Nanobody design against a Hahella anti-sigma factor antagonist

A tyrosine on a strand near the N terminus is the landmark of the surface considered here. It belongs to the target, an anti-sigma factor antagonist from unclassified Hahella, whose sequence may represent one domain of the protein.

Target sequence: MNITEYSCNDYLVIALDGTFDANAVQHCREQLEESALNHVGGVAFDLSDVSFMDSSGIGALVFIYKQLHANRRQMALVGLQGQPQRLATLLRIDRTILSFDTMKSFIALQQPVQEQRA

Starting nanobody (VHH): QVQLQESGGGLVQAGGSLRLSCAASGRPLIEYSMGWFRQAPGKEREFVAAVDQLGRDTYYADSVKGRFTISRDNAKNTVFLQMNSLKPEDTAVYYCAGRLGPLEDLGEEYFEYWGKGTQVTVSS

Predicted complex (target, then binder):
Amino acid sequence: MNITEYSCNDYLVIALDGTFDANAVQHCREQLEESALNHVGGVAFDLSDVSFMDSSGIGALVFIYKQLHANRRQMALVGLQGQPQRLATLLRIDRTILSFDTMKSFIALQQPVQEQRA
Amino acid sequence: QVQLQESGGGLVQAGGSLRLSCAASGRPLIEYSMGWFRQAPGKEREFVAAVDQLGRDTYYADSVKGRFTISRDNAKNTVFLQMNSLKPEDTAVYYCAGRLGPLEDLGEEYFEYWGKGTQVTVSS
């Protein structure tokens, strides 16, 4: 599994490519946690290139979500499809963690709104 | 920090309808769970309705169920409260409220960001 990280507005985007299972988690968990938890703003996981995900992958995402939530930081999932989407729906992850069909729709709803003067 | 501003209040006859709007600025609305509260003179502020970040789950006080509908348009950064079959007892200042993240509580202490309120007066 390959990891790509970049900024989008004030979100850190973590793009995963490949299989997100127990083996992947064993090799990448510390990197994912360090990147997500040390970032100041929100975190979005781009899962559009994830072909398979199991309970270990879900568990890694849920752990990061709980840590971000405890610190009042937002997390989003982007581009779930196929088997990963079915698993997320079965476990109700898509009801707890914001989920967007595409990066385009994510970016559209994250556009800054002009601050109103108090 | 998000700023919230209500609009749409006014005077309406009993049995009438009114739609309140709450405009969010400073931060994208989708980051927040949202609620409406109201306060009649001499009374404590009470919960009216709430909606999660995506608009999937809604909650209502028993006194307004079936008459009021909360909704949100995240692309327009606006929350709405559609009030139908209004009664004189609905007369109050209505407040829009927000909390970063998922909707986990309906108590007023859970919500961190508040609008200035808009007056709704229902005449008999």

All structures and outcomes described here are computed, and none is measured. Numbering runs sequentially along each chain and follows no antibody scheme. Each candidate carries mutations in the nanobody and is compared with the working design, the best so far. Initially this is the starting nanobody, which the model cannot place reliably on the target.

The first candidate, p.Pro28Leu in CDR1, is predicted to be harmful. Leucine should loosen the loop and offer a longer hydrophobic side chain, but placement is uncertain with either residue, so contacts cannot explain the decline.

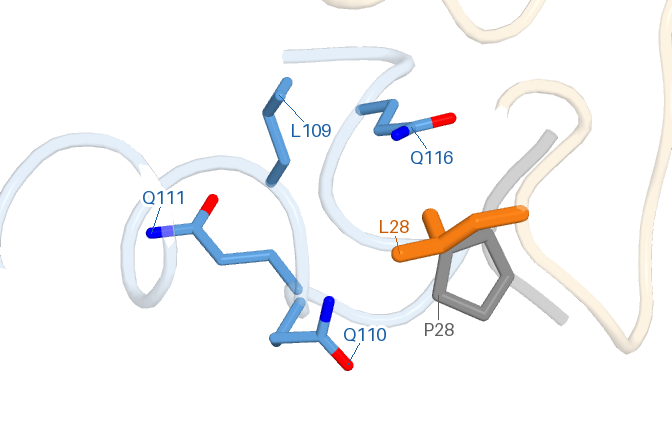
p.Pro28Leu near target Leu109, Gln110 and Gln111, with the old side chain in gray, the new one in orange and target residues in blue. The close-ups each come from a single predicted structure, whose polar contacts are dashed; the text counts only contacts that most of the models share.

Also in CDR1, p.Pro28Arg + p.Glu31Ile is predicted to be deleterious. The loop gains a positive charge and trades a negative one for a branched hydrocarbon. No dependable binding mode appears, and the two effects cannot be separated.

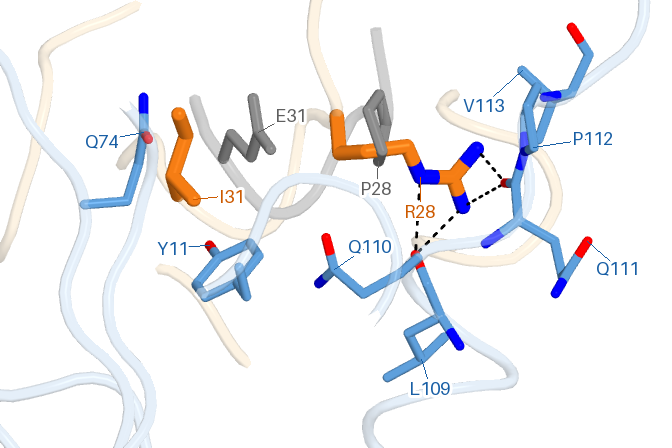
p.Pro28Arg + p.Glu31Ile with target Tyr11, Gln74 and Leu109 through Val113.

For p.Glu31Tyr + p.Gln53Val, the predicted effect is harmful. An aromatic ring in CDR1 and a small hydrophobic group in CDR2 replace polar side chains, and the nanobody still has no settled position.

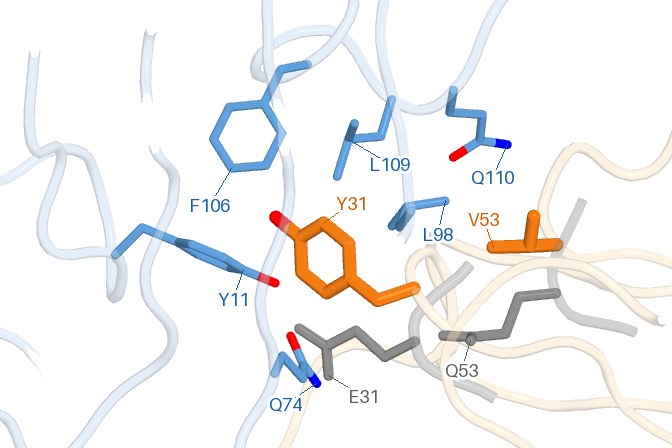
p.Glu31Tyr + p.Gln53Val with target Tyr11, Gln74, Leu98 and Phe106.

The pair p.Asp57Gln + p.Gly101Leu is predicted to be deleterious. It removes a charge from CDR2 and a flexible glycine from CDR3. Either could matter, but there is no trustworthy interface to inspect.

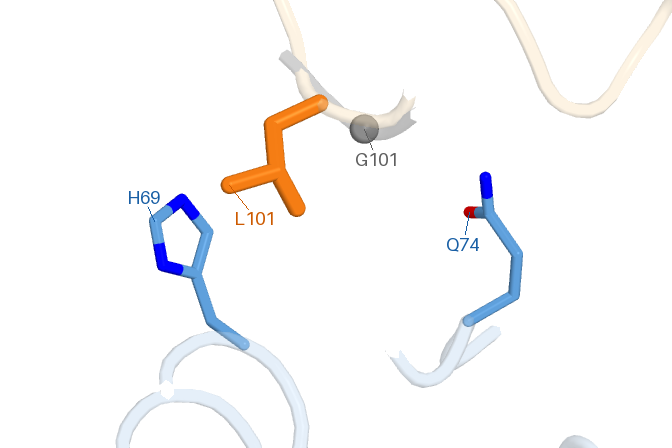
p.Gly101Leu beside target His69 and Gln74.

Within CDR3, p.Arg99Asn + p.Leu100Asp is predicted to be harmful. This stretch becomes more negative and less hydrophobic, while the complex remains too uncertain to show why that is unfavorable.

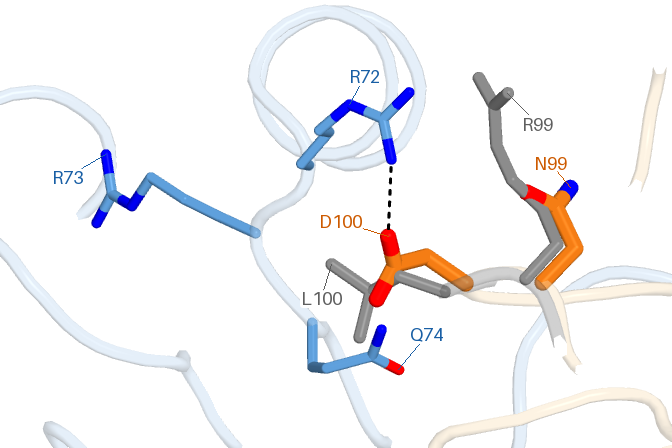
p.Arg99Asn + p.Leu100Asp beside target Arg72, Arg73 and Gln74.

A single CDR3 mutation, p.Pro102Gln, is predicted to be neutral. Exchanging the rigid ring for a flexible amide leaves the placement unresolved, and the mutation is not kept.

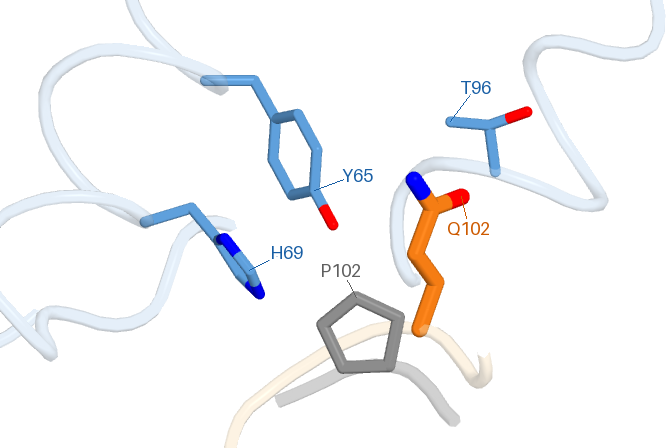
p.Pro102Gln with target Tyr65, His69 and Thr96.

Further along CDR3, p.Glu104Tyr is predicted to be harmless, with no real gain. Neither the acid nor the aromatic ring yields a reliable complex, so the starting nanobody remains the working design.

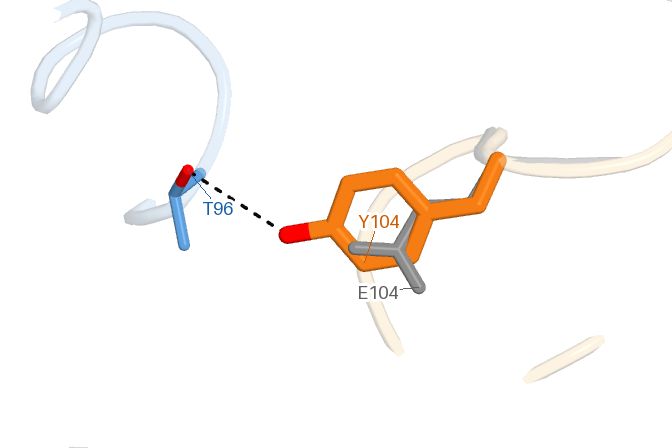
p.Glu104Tyr near target Thr96, with the old binder superimposed on the new pose.

In CDR1, p.Glu31Trp is predicted to be beneficial. Where glutamate gave no defined interface, tryptophan hydrogen-bonds to target Tyr11 and Gln110 and lies against both, as well as Gln74, Met75, Ala76, Leu98 and Phe106. The indole combines a broad nonpolar face with a hydrogen-bond donor, which plausibly suits this hydrophobic patch and its polar groups. Isoleucine and tyrosine gave no such anchor, although each came with a second mutation. Trp31 enters the working design.

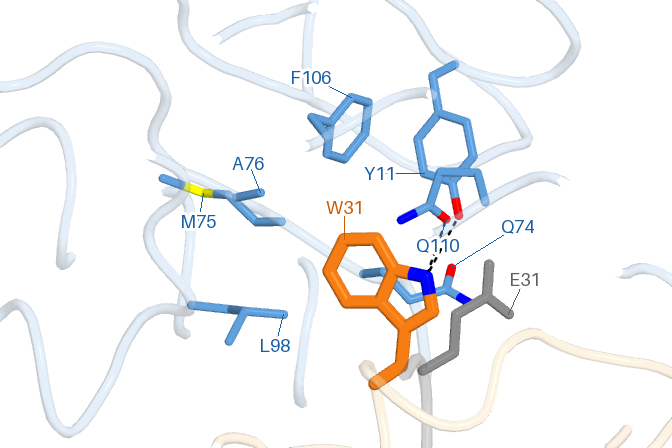
p.Glu31Trp among target Tyr11, Gln74, Met75, Ala76, Leu98, Phe106 and Gln110.

The CDR1 combination p.Arg27Leu + p.Ile30Val is predicted to be helpful. Arg27 only grazes target Gln74, and leucine similarly brushes Gln74 and Pro112. Ile30 rests on target Phe100, whereas the smaller valine also meets Leu98 and Leu109. Elsewhere, nanobody Leu100 loses its contact with target Gln74. Valine may seat the loop more snugly on the hydrophobic surface, but neither mutation is tested alone, so the credit stays with the pair. Both are carried forward.

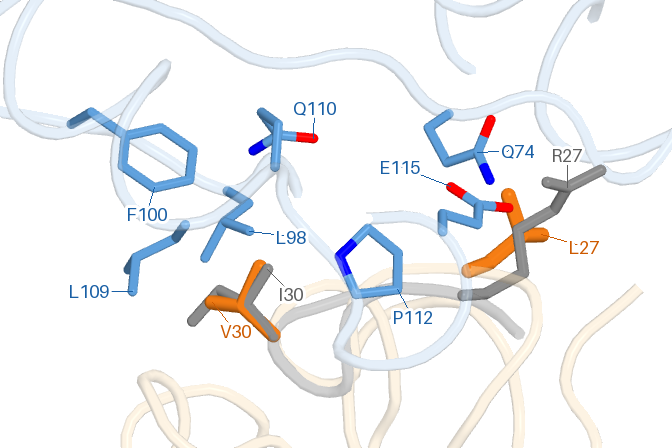
p.Arg27Leu + p.Ile30Val with target Gln74, Leu98, Phe100, Leu109 and Pro112.

The candidate p.Trp31His + p.Pro102Ser is predicted to be strongly deleterious. Before the change, Trp31 covers the patch around target Tyr11 and Pro102 in CDR3 leans on target Thr96. Afterwards the model cannot position the nanobody with confidence. The smaller, more polar histidine probably cannot stand in for the indole, though losing the proline may contribute too.

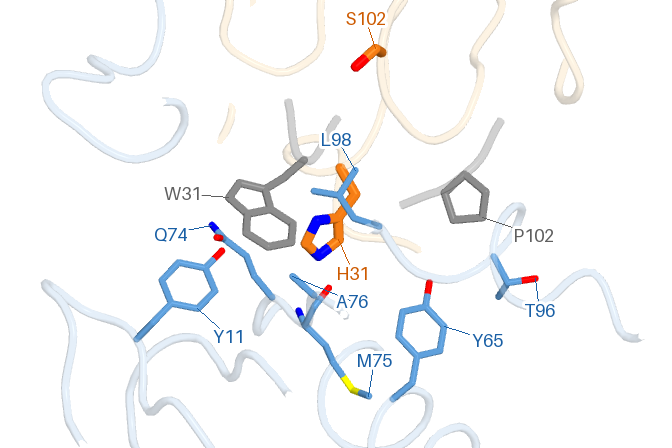
p.Trp31His + p.Pro102Ser with target Tyr11, Tyr65, Gln74, Thr96 and Leu98.

On its own, p.Trp31Arg is predicted to be very harmful. Arginine forms a salt bridge with target Asp10 and hydrogen-bonds to Gln110 and the Gln74 backbone, but tryptophan's packing and its bond to Tyr11 disappear. The nanobody shifts: its Gln53 leaves target Leu98, its Leu100 leaves Arg72, and its Arg99 approaches the like-charged Arg72. New contacts, from nanobody Gly26 to the target Val113 backbone and from Pro28 to Leu109, do not compensate. The inference is that polar bonds cannot replace a large ring buried here.

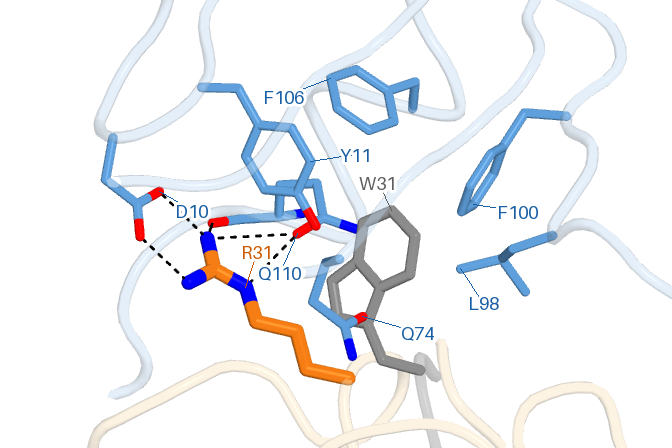
p.Trp31Arg with target Asp10, Tyr11, Gln74, Phe106 and Gln110.

With p.Leu54Trp + p.Glu112Asp, the prediction is severely deleterious. Leu54 in CDR2 had been touching target Leu98, and Glu112 in CDR3 had formed a salt bridge with target Arg72. The candidate has no reliable placement. Tryptophan may be too bulky, aspartate may be too short to reach the arginine, or both.

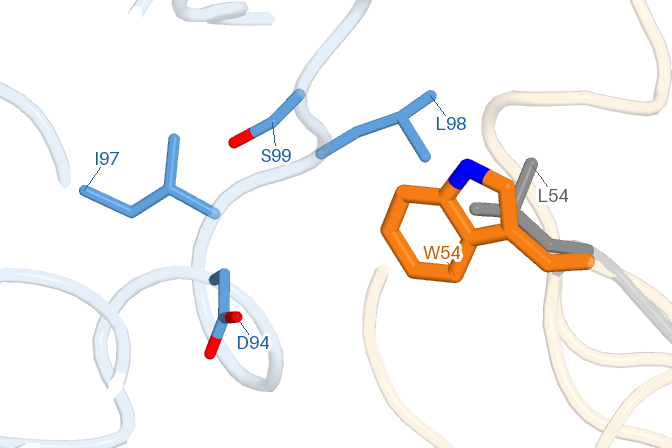
p.Leu54Trp near target Asp94, Ile97, Leu98 and Ser99, with the variant superimposed on the earlier design's pose.

In CDR1, p.Pro28Asp is predicted to be highly harmful. Proline sits against target Gln110 and Pro112, and with aspartate the whole binding mode becomes uncertain. Leucine, and arginine as part of a pair, also fared worse here in the starting nanobody. Since chemically different replacements all lose, proline's restraint on the loop may be what matters.

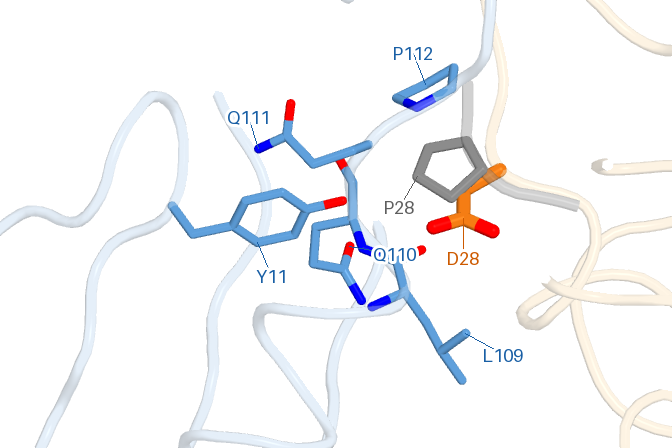
p.Pro28Asp near target Leu109, Gln110 and Pro112, with the variant superimposed on the earlier design's pose.

The CDR3 mutation p.Leu100Phe is predicted to be beneficial. Leucine contacts only target Arg72, while phenylalanine extends across His69, Arg72, Arg73 and Gln74. A flat ring can lie along histidine and arginine side chains, which may explain the gain. In the framework, nanobody Ala75 gains a backbone-to-backbone hydrogen bond with target Val113, and Asn77 meets Pro112. Nanobody Arg99 moves close to target Arg72, a possible repulsion that is apparently outweighed. The working design takes on this mutation.

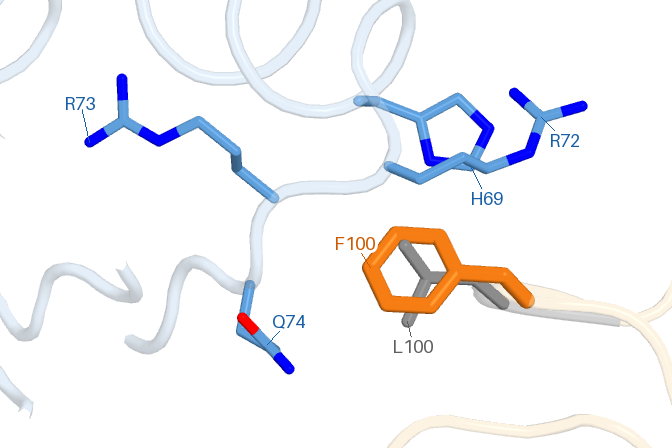
p.Leu100Phe with target His69, Arg72, Arg73 and Gln74.

Back in CDR1, p.Val30Phe is predicted to be deleterious. In the current working design valine touches target Phe100 and Leu109, and the ring adds Leu98 and Gln110. However, neighboring Trp31 loses its packing against target Ala76 and Gln110, along with its hydrogen bond to Gln110. The extra bulk seems to win contacts at the expense of the anchor.

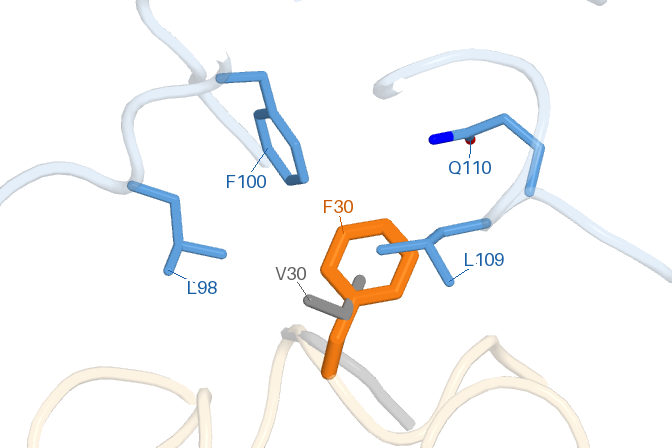
p.Val30Phe with target Leu98, Phe100, Leu109 and Gln110.

Combining p.Leu27Glu + p.Val30Phe is predicted to be very harmful. Phe30 adds target Leu98 to valine's contacts, and Trp31 suffers the same losses as before. Glu27 makes no stable target contact, where leucine brushed Gln74. The larger decline than with p.Val30Phe alone suggests a further cost from the glutamate, which so small a contact change does not explain.

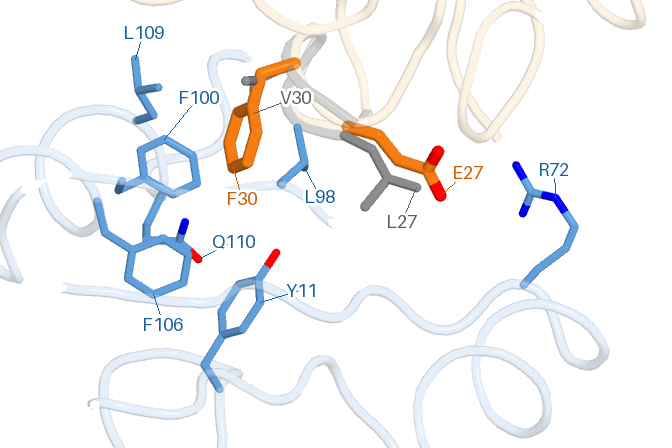
p.Leu27Glu + p.Val30Phe with target Tyr11, Arg72, Leu98, Phe100 and Leu109.

The best design overall carries p.Arg27Leu + p.Ile30Val + p.Glu31Trp + p.Leu100Phe. It is predicted to be far better than the start and has a confidently modelled interface.

Final sequence: QVQLQESGGGLVQAGGSLRLSCAASGLPLVWYSMGWFRQAPGKEREFVAAVDQLGRDTYYADSVKGRFTISRDNAKNTVFLQMNSLKPEDTAVYYCAGRFGPLEDLGEEYFEYWGKGTQVTVSS

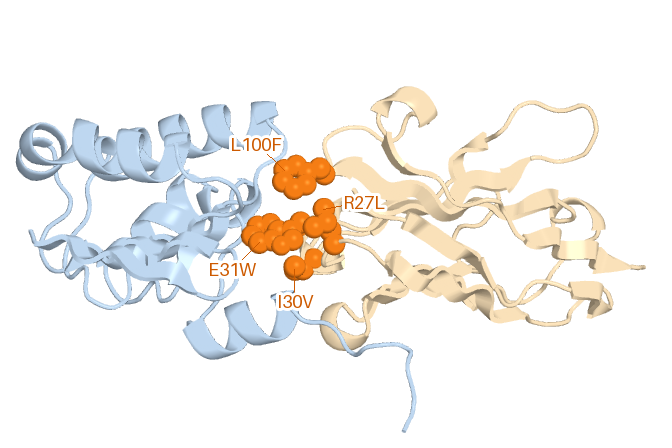
The whole final complex, with the target in pale blue, the binder in pale orange and side chains that differ from the start as orange spheres.

Against this target, the predictions favor a tryptophan at nanobody position 31 above all, covering the patch around target Met75, Ala76, Leu98 and Phe106 while hydrogen-bonding to Tyr11 and Gln110. Around it they favor proline at 28, a compact hydrophobic residue at 30 and, tentatively, leucine at 27. In CDR3, they favor an aromatic ring at 100 against target His69 and the Arg72 loop.

The modelled interface also draws on nanobody Gln53 and Leu54 against target Leu98, framework contacts with target Leu109, Pro112 and Val113, and salt bridges from nanobody Asp57 to target Arg95 and from Glu112 to Arg72. None of these is tested in isolation. Nanobody Arg56 and Arg99 lie near those same target arginines, and the cost of these like charges is unresolved. The predictions argue against replacing Trp31, crowding it with a ring at 30, placing acids at 27 or 28, and enlarging Leu54 while shortening Glu112.